Biochemist: An aspartate in a loop of our target, the cation tolerance protein CutA from Thalassospira, stands out at the site this antibody Fv faces.

Target: MVMAYVTVPDMDCARKIARSALGARLAACANILPSMTSVYEWNGEVEEASETVLLLKTEKQIFSKLQAHVLDIHPYDTPCVLEVPLGRINDGYAAWLHQQVS

Starting Fv: VH: EVQLVQSGAEVKKPGASVKVSCKASGYNILLYRMHWVRQAPGQGLEWIGYISPENGRTTYARKFQGRVTMTADTSTSTVYMELSSLRSEDTAVYYCARRSGPRLFGFYYWGQGTLVTVSS VL: DVQVTQSPSSLSASVGDRVTITCRSSQSLFKYNGGYAVSWYLHKPGKAPQLLIYEESKRASGVPDRFSGSGSGTDFTLTISSLQPEDFATYYCQQVDWTTYTFGQGTKVEIK

The predicted pose of the binder on its target:
Amino acid sequence: MVMAYVTVPDMDCARKIARSALGARLAACANILPSMTSVYEWNGEVEEASETVLLLKTEKQIFSKLQAHVLDIHPYDTPCVLEVPLGRINDGYAAWLHQQVS
Amino acid sequence: EVQLVQSGAEVKKPGASVKVSCKASGYNILLYRMHWVRQAPGQGLEWIGYISPENGRTTYARKFQGRVTMTADTSTSTVYMELSSLRSEDTAVYYCARRSGPRLFGFYYWGQGTLVTVSS
Amino acid sequence: DVQVTQSPSSLSASVGDRVTITCRSSQSLFKYNGGYAVSWYLHKPGKAPQLLIYEESKRASGVPDRFSGSGSGTDFTLTISSLQPEDFATYYCQQVDWTTYTFGQGTKVEIK
């Protein structure tokens, strides 16, 4: 099992991407963290931006299709869509997750 | 420095196709979508669509669906926009444009424009 | 699709005047960095458009502070606090809804 770590502009964007991924059966569920601060350098100055984190749970073999799907609909030119590998998970949850993306 | 250099002016007859090129330099073309915008005489700016050179994926404005095709040649850092079934209303200056940065929404960089004239 | 309406379509002004141009969206836009995905451009005949404002209120590199952007909901404004001779041009707002871009029809600013 893996999570896709996705950064997005706001809650509305996160919800749209989550619903699209679930509807395509590319993710079992989504967790949305409504507030996150990005810190980065632009034009020689450190800038801050308010963003939202979207976590999409899926199976390892599905991740490439999920990533392609998110990249296709993401409003950024170079979106952040990272794979976070997971270790052990409880059996009931793993079975449920598999059913959602089958 | 970032530069977008477009192909020269074209004269076409109705029903033909035109293919305009936009050669990018001064940045990694894989990091940014390339947009196309036109302005017909006496009209405002009109967004046509974009291509993501990294994977060739495109999004087109509804008005141009079925008539526009965008492609990228990453080996030459060049993006192309082809408009088919030309009409007199397609007479315009066509621009390629790029956003200021990957997380910014404004088009800071523009090509010089390519005049396409469609006449009998 | 989002429809975008600018007003006025044209105006006459003198050097030194305060100029305000409005841009209205047919529906709410997504936000980035606490602002809306709204940009403003200056366009003169024979030249490429020039970015003035992005993300609703941020000035592009090299743009003087007499240019400012603001707005909320579906209504956005570009303000030129003291019009200069080089500011006589056509101004366009641009809105982004998701991955779709729409320009306003333009506002021509002419010398009185």

Structural biologist: That is D77. Every structure and binding outcome here comes from a predictive model, not from measurement. Numbering runs sequentially along each chain, and residues without a heavy-chain or light-chain label are the target's.

Biochemist: Heavy-chain R57 forms a salt bridge with D72, and light-chain Y32 rests against P9 and Y76. What about heavy-chain R57→K with light-chain Y32→L?

Structural biologist: The variant is predicted to bind worse, so the start remains the incumbent, our best so far. No reliable pose emerges to explain why.

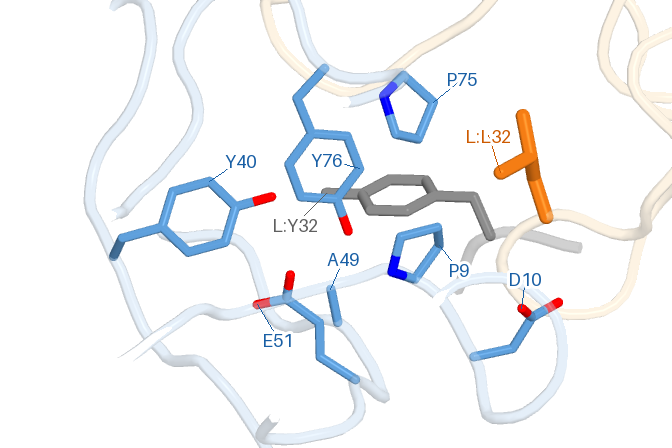
Light-chain Y32→L near P9 and Y76, with the old side chain gray, the new orange and target residues blue. Only one of the repeated predictions is pictured each time, with dashes for its possible hydrogen bonds; the description keeps to bonds found in a majority of the models.

Biochemist: And heavy-chain R103→N with light-chain F30→R? The original arginine pairs with E51; the phenylalanine touches P9 and P75.

Structural biologist: That is predicted to diminish binding. The pose is uncertain, but losing a charge pair and a nonpolar contact could both matter.

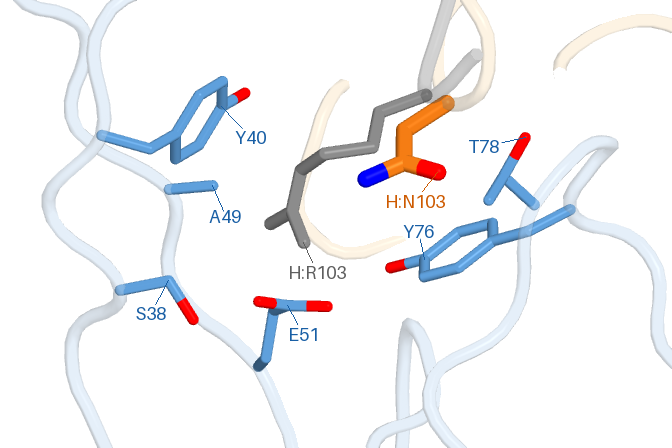
Heavy-chain R103→N near Y40, E51 and Y76.

Biochemist: Light-chain N33 touches A49, and light-chain D97 grazes K16. Suppose we make light-chain N33→H and D97→Q?

Structural biologist: The pair is predicted to be neutral and is not kept. Histidine still meets A49 and glutamine finds no steady partner, so little seems to change.

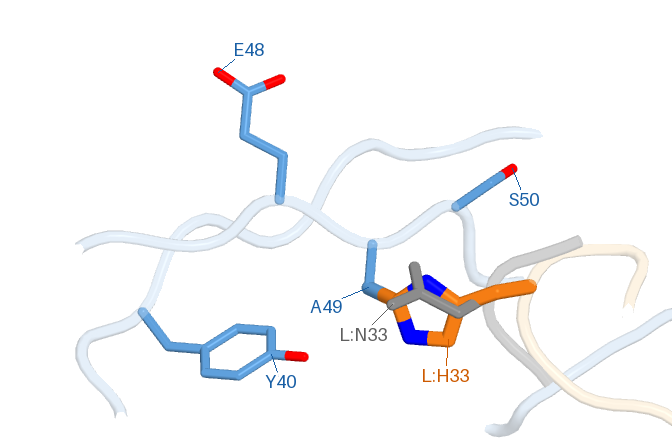
Light-chain N33→H near A49 and S50.

Biochemist: What of heavy-chain P102→T with light-chain W98→L? The proline shares a backbone hydrogen bond with D77; the tryptophan covers C13, K16, I17 and I73.

Structural biologist: This is predicted to boost binding greatly and becomes the incumbent. Threonine keeps that bond and adds packing against W42 and D77, while leucine retains C13 and K16. Heavy-chain R57 gains A68, heavy-chain F105 gains P75, and light-chain D97 forms a salt bridge with K16. A more flexible loop and reduced bulk may seat the Fv better, though neither substitution can take sole credit.

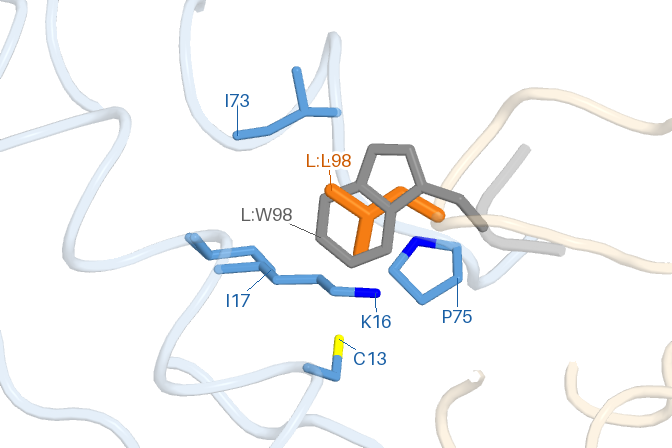
Light-chain W98→L near C13, K16, I17 and I73.

Biochemist: From those contacts, where do heavy-chain T102→R and light-chain L98→F lead?

Structural biologist: They are predicted to be strongly deleterious. Arginine reaches E51 and Y76 but gives up the D77 backbone bond, and heavy-chain R33 loses its bond to P75. Phenylalanine keeps leucine's partners. Perhaps a new salt bridge cannot repay a disturbed grip on the target's loop.

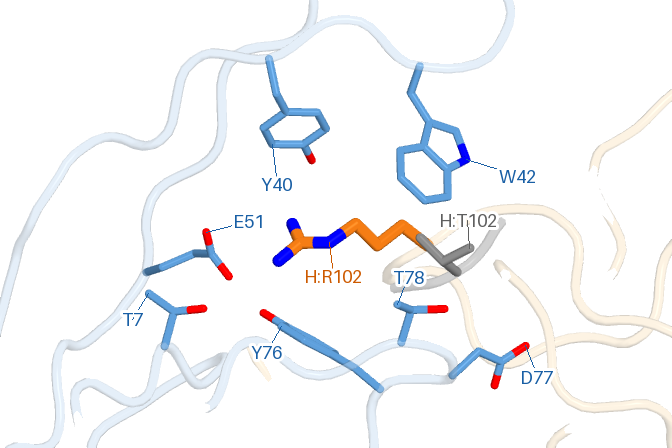
Heavy-chain T102→R near W42, E51, Y76 and D77.

Biochemist: Heavy-chain F105 lies against P75 and Y76; light-chain N33 touches A49 and now bonds to the S50 backbone. How about heavy-chain F105→W with light-chain N33→H?

Structural biologist: That variant is predicted to bind worse. Tryptophan makes no lasting contact, possibly being too large, and histidine keeps only A49. Either loss could contribute.

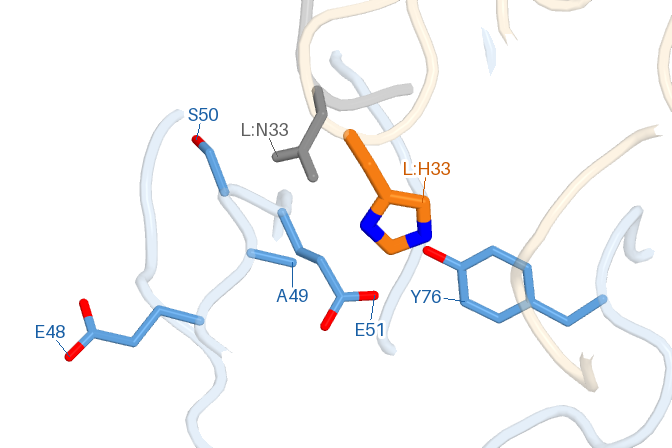
Light-chain N33→H near E48, A49 and S50.

Biochemist: And light-chain A37→V and L98→W? The alanine has no steady target contact; the leucine meets C13 and K16.

Structural biologist: They are predicted to diminish binding. Valine adds no contact, tryptophan touches only K16, and the light-chain D97 salt bridge disappears, perhaps through crowding.

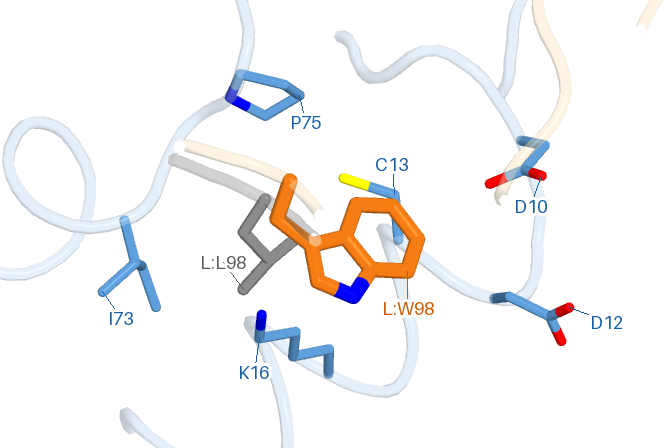
Light-chain L98→W near C13 and K16.

Biochemist: Heavy-chain R103 lies along Y40 and Y76 while pairing with E51, and light-chain T99 touches I73. What happens with heavy-chain R103→V and light-chain T99→L?

Structural biologist: The variant is predicted to bind far worse. No dependable pose results, although valine clearly lacks arginine's reach and charge.

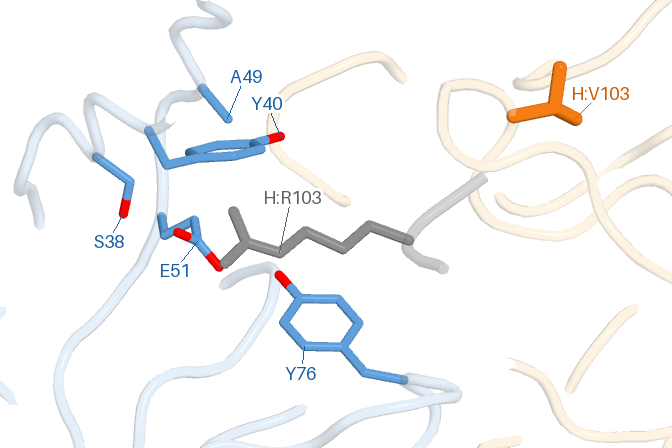
Heavy-chain R103→V, laid onto the earlier design's pose, near Y40, E51 and Y76.

Biochemist: What about heavy-chain R103→K, at that E51 contact, with light-chain L98→W beside C13 and K16?

Structural biologist: Together they are predicted to diminish binding sharply. Lysine keeps E51 and Y76 but loses Y40, and tryptophan now spreads onto D12 and P75. Light-chain F30 loses P75 and light-chain K31 its D10 bond, suggesting displaced neighbours.

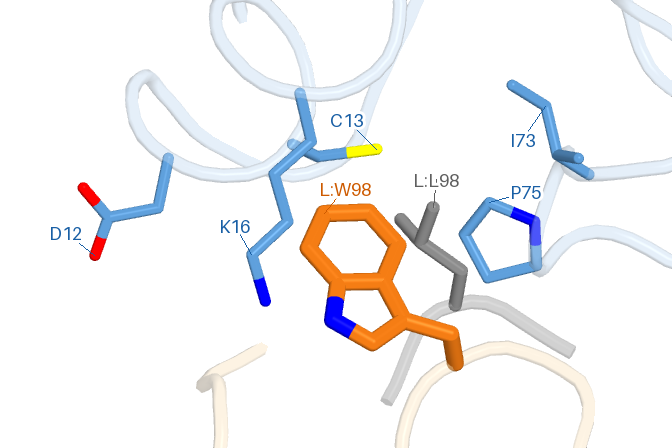
Light-chain L98→W near D12, C13, K16 and P75.

Biochemist: Neither heavy-chain N55 nor light-chain V38 steadily touches the target. What do heavy-chain N55→R and light-chain V38→L do?

Structural biologist: They are predicted to be beneficial, and both enter the incumbent. Arginine lies against L71 and pairs with D72, while heavy-chain R57 leaves A68. The added charge pair is the likelier cause, though leucine, still without a contact, might act indirectly.

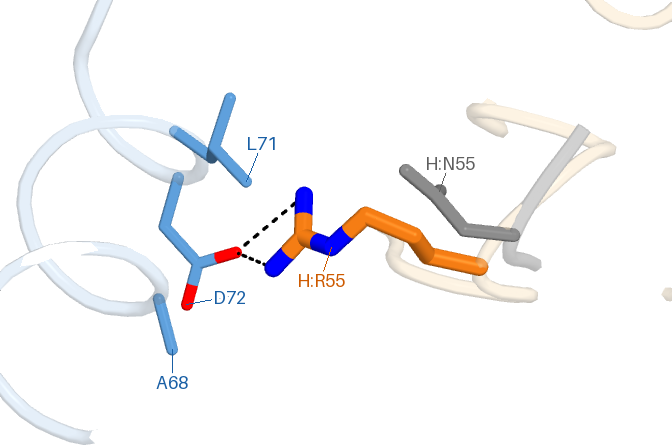
Heavy-chain N55→R near A68, L71 and D72.

Biochemist: Heavy-chain R33 bonds to D77 and the backbone of H74, P75 and Y76; light-chain K31 bonds through its backbone to D10. How do heavy-chain R33→K and light-chain K31→L fare?

Structural biologist: The pair is predicted to be highly deleterious. Leucine keeps the D10 bond, but lysine misses P75, and nearby aromatic packing thins. A single amine probably cannot reproduce arginine's fan of hydrogen bonds.

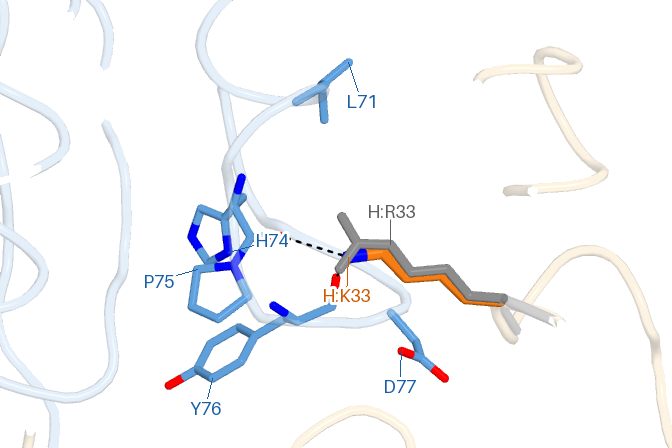
Heavy-chain R33→K near H74, P75, Y76 and D77.

Biochemist: Consider heavy-chain L31→F with light-chain F30→L. The former position bonds through its backbone to T78; the latter covers P9, C13 and P75.

Structural biologist: This is predicted to bind worse. The T78 bond survives, but the new leucine reaches only P9, and heavy-chain F105 loses Y76. A flat ring may span the prolines better.

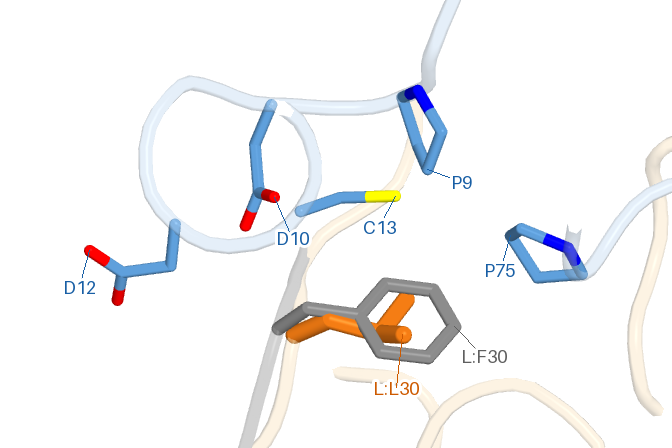
Light-chain F30→L near P9, C13 and P75.

Biochemist: And light-chain Y32→F and L98→Y? The original tyrosine touches P9, A49 and Y76; the leucine now meets C13, K16 and P75.

Structural biologist: They are predicted to diminish binding greatly. Both keep their partners, phenylalanine adding E51 and tyrosine a hydrogen bond to D10. Yet light-chain F30 loses C13 and P75, possibly crowded by the new tyrosine.

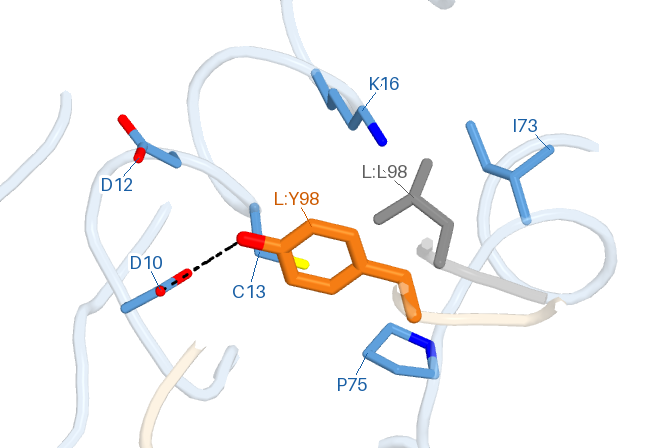
Light-chain L98→Y near D10, C13, K16 and P75.

Biochemist: What if light-chain L98→N, at that same patch, accompanies heavy-chain L104→Y, where the leucine lacks a steady partner?

Structural biologist: The variant is predicted to bind much worse. Tyrosine bonds to E47, and asparagine bonds to the I73 backbone while abandoning C13 and P75. That patch may prefer a nonpolar side chain.

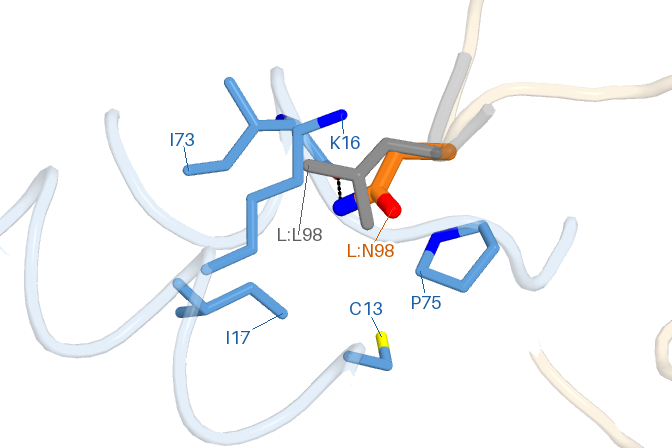
Light-chain L98→N near C13, K16, I73 and P75.

Biochemist: Heavy-chain T102 holds D77 and T78, and light-chain F30 covers P9, C13 and P75. What about heavy-chain T102→Q with light-chain F30→R?

Structural biologist: These substitutions are predicted to be strongly deleterious. Glutamine bonds to the backbone of D77 and T78, but arginine shifts to D12 and K16. Lost proline packing and repulsion from K16 are plausible costs.

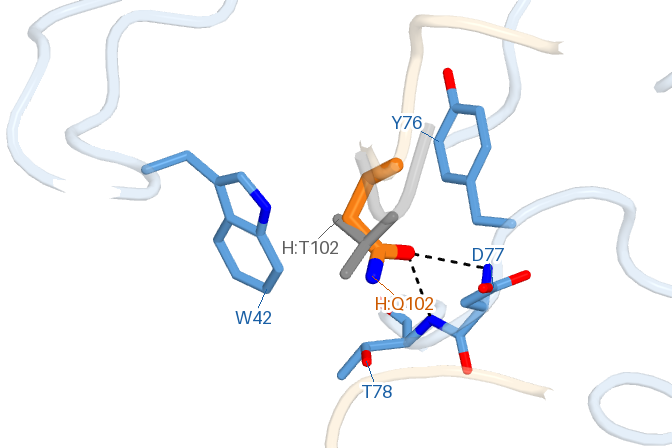
Heavy-chain T102→Q near W42, D77 and T78.

Biochemist: And heavy-chain G101→R with light-chain N33→M? The glycine brushes W42 and D77; the asparagine holds A49 and the S50 backbone.

Structural biologist: That is predicted to bind far worse. Arginine rests on W42 and pairs with E47, while methionine keeps A49 but loses the S50 bond. These contacts hardly explain so large a drop; the loop may need glycine's flexibility.

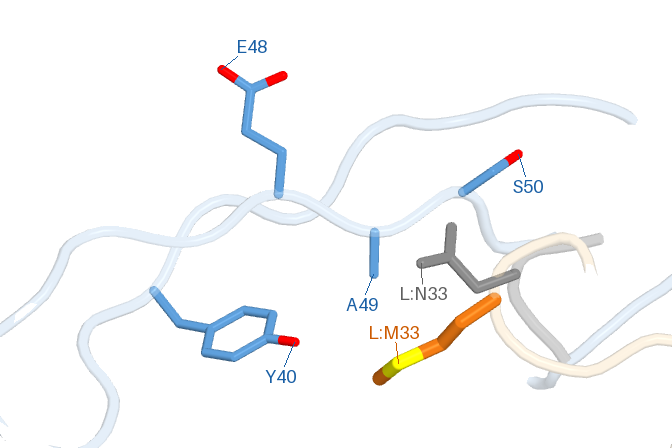
Light-chain N33→M near A49 and S50.

Biochemist: Which design comes out best?

Structural biologist: The incumbent carrying heavy-chain N55→R and P102→T with light-chain V38→L and W98→L. It is predicted to bind far better than the start, with a confidently modelled interface.

Its sequence: VH: EVQLVQSGAEVKKPGASVKVSCKASGYNILLYRMHWVRQAPGQGLEWIGYISPERGRTTYARKFQGRVTMTADTSTSTVYMELSSLRSEDTAVYYCARRSGTRLFGFYYWGQGTLVTVSS VL: DVQVTQSPSSLSASVGDRVTITCRSSQSLFKYNGGYALSWYLHKPGKAPQLLIYEESKRASGVPDRFSGSGSGTDFTLTISSLQPEDFATYYCQQVDLTTYTFGQGTKVEIK

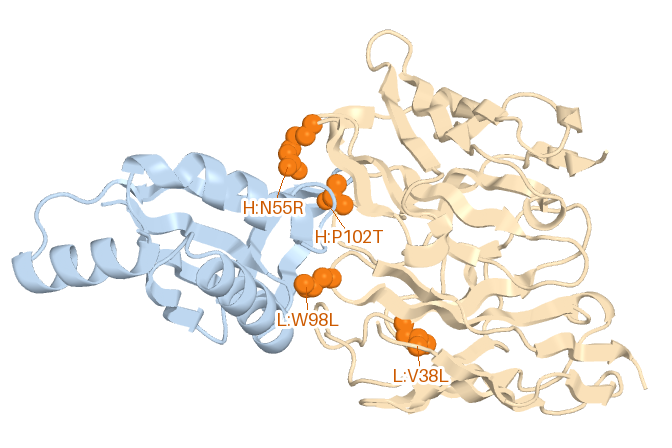
The whole final complex, target pale blue and binder pale orange, with side chains that differ from the start as orange spheres.

Biochemist: So what does this target want from a binder?

Structural biologist: The predictions favor arginines facing its acids and exposed backbone: heavy-chain R33 and R99 at the loop from H74 to D77, heavy-chain R55 and R57 at D72, and heavy-chain R103 at E51. They favor aromatic rings, light-chain F30 and Y32 and heavy-chain F105, over P9, P75 and Y76. Compact side chains complete the fit: polar heavy-chain T102 at D77 and light-chain N33 at S50, and nonpolar light-chain L98 at C13, leaving light-chain D97 paired with K16.

They discourage swapping the tested arginines for lysine, replacing light-chain L98 with an aromatic or polar residue, and enlarging heavy-chain G101 or T102. Since substitutions always came in pairs, each positional preference remains an inference.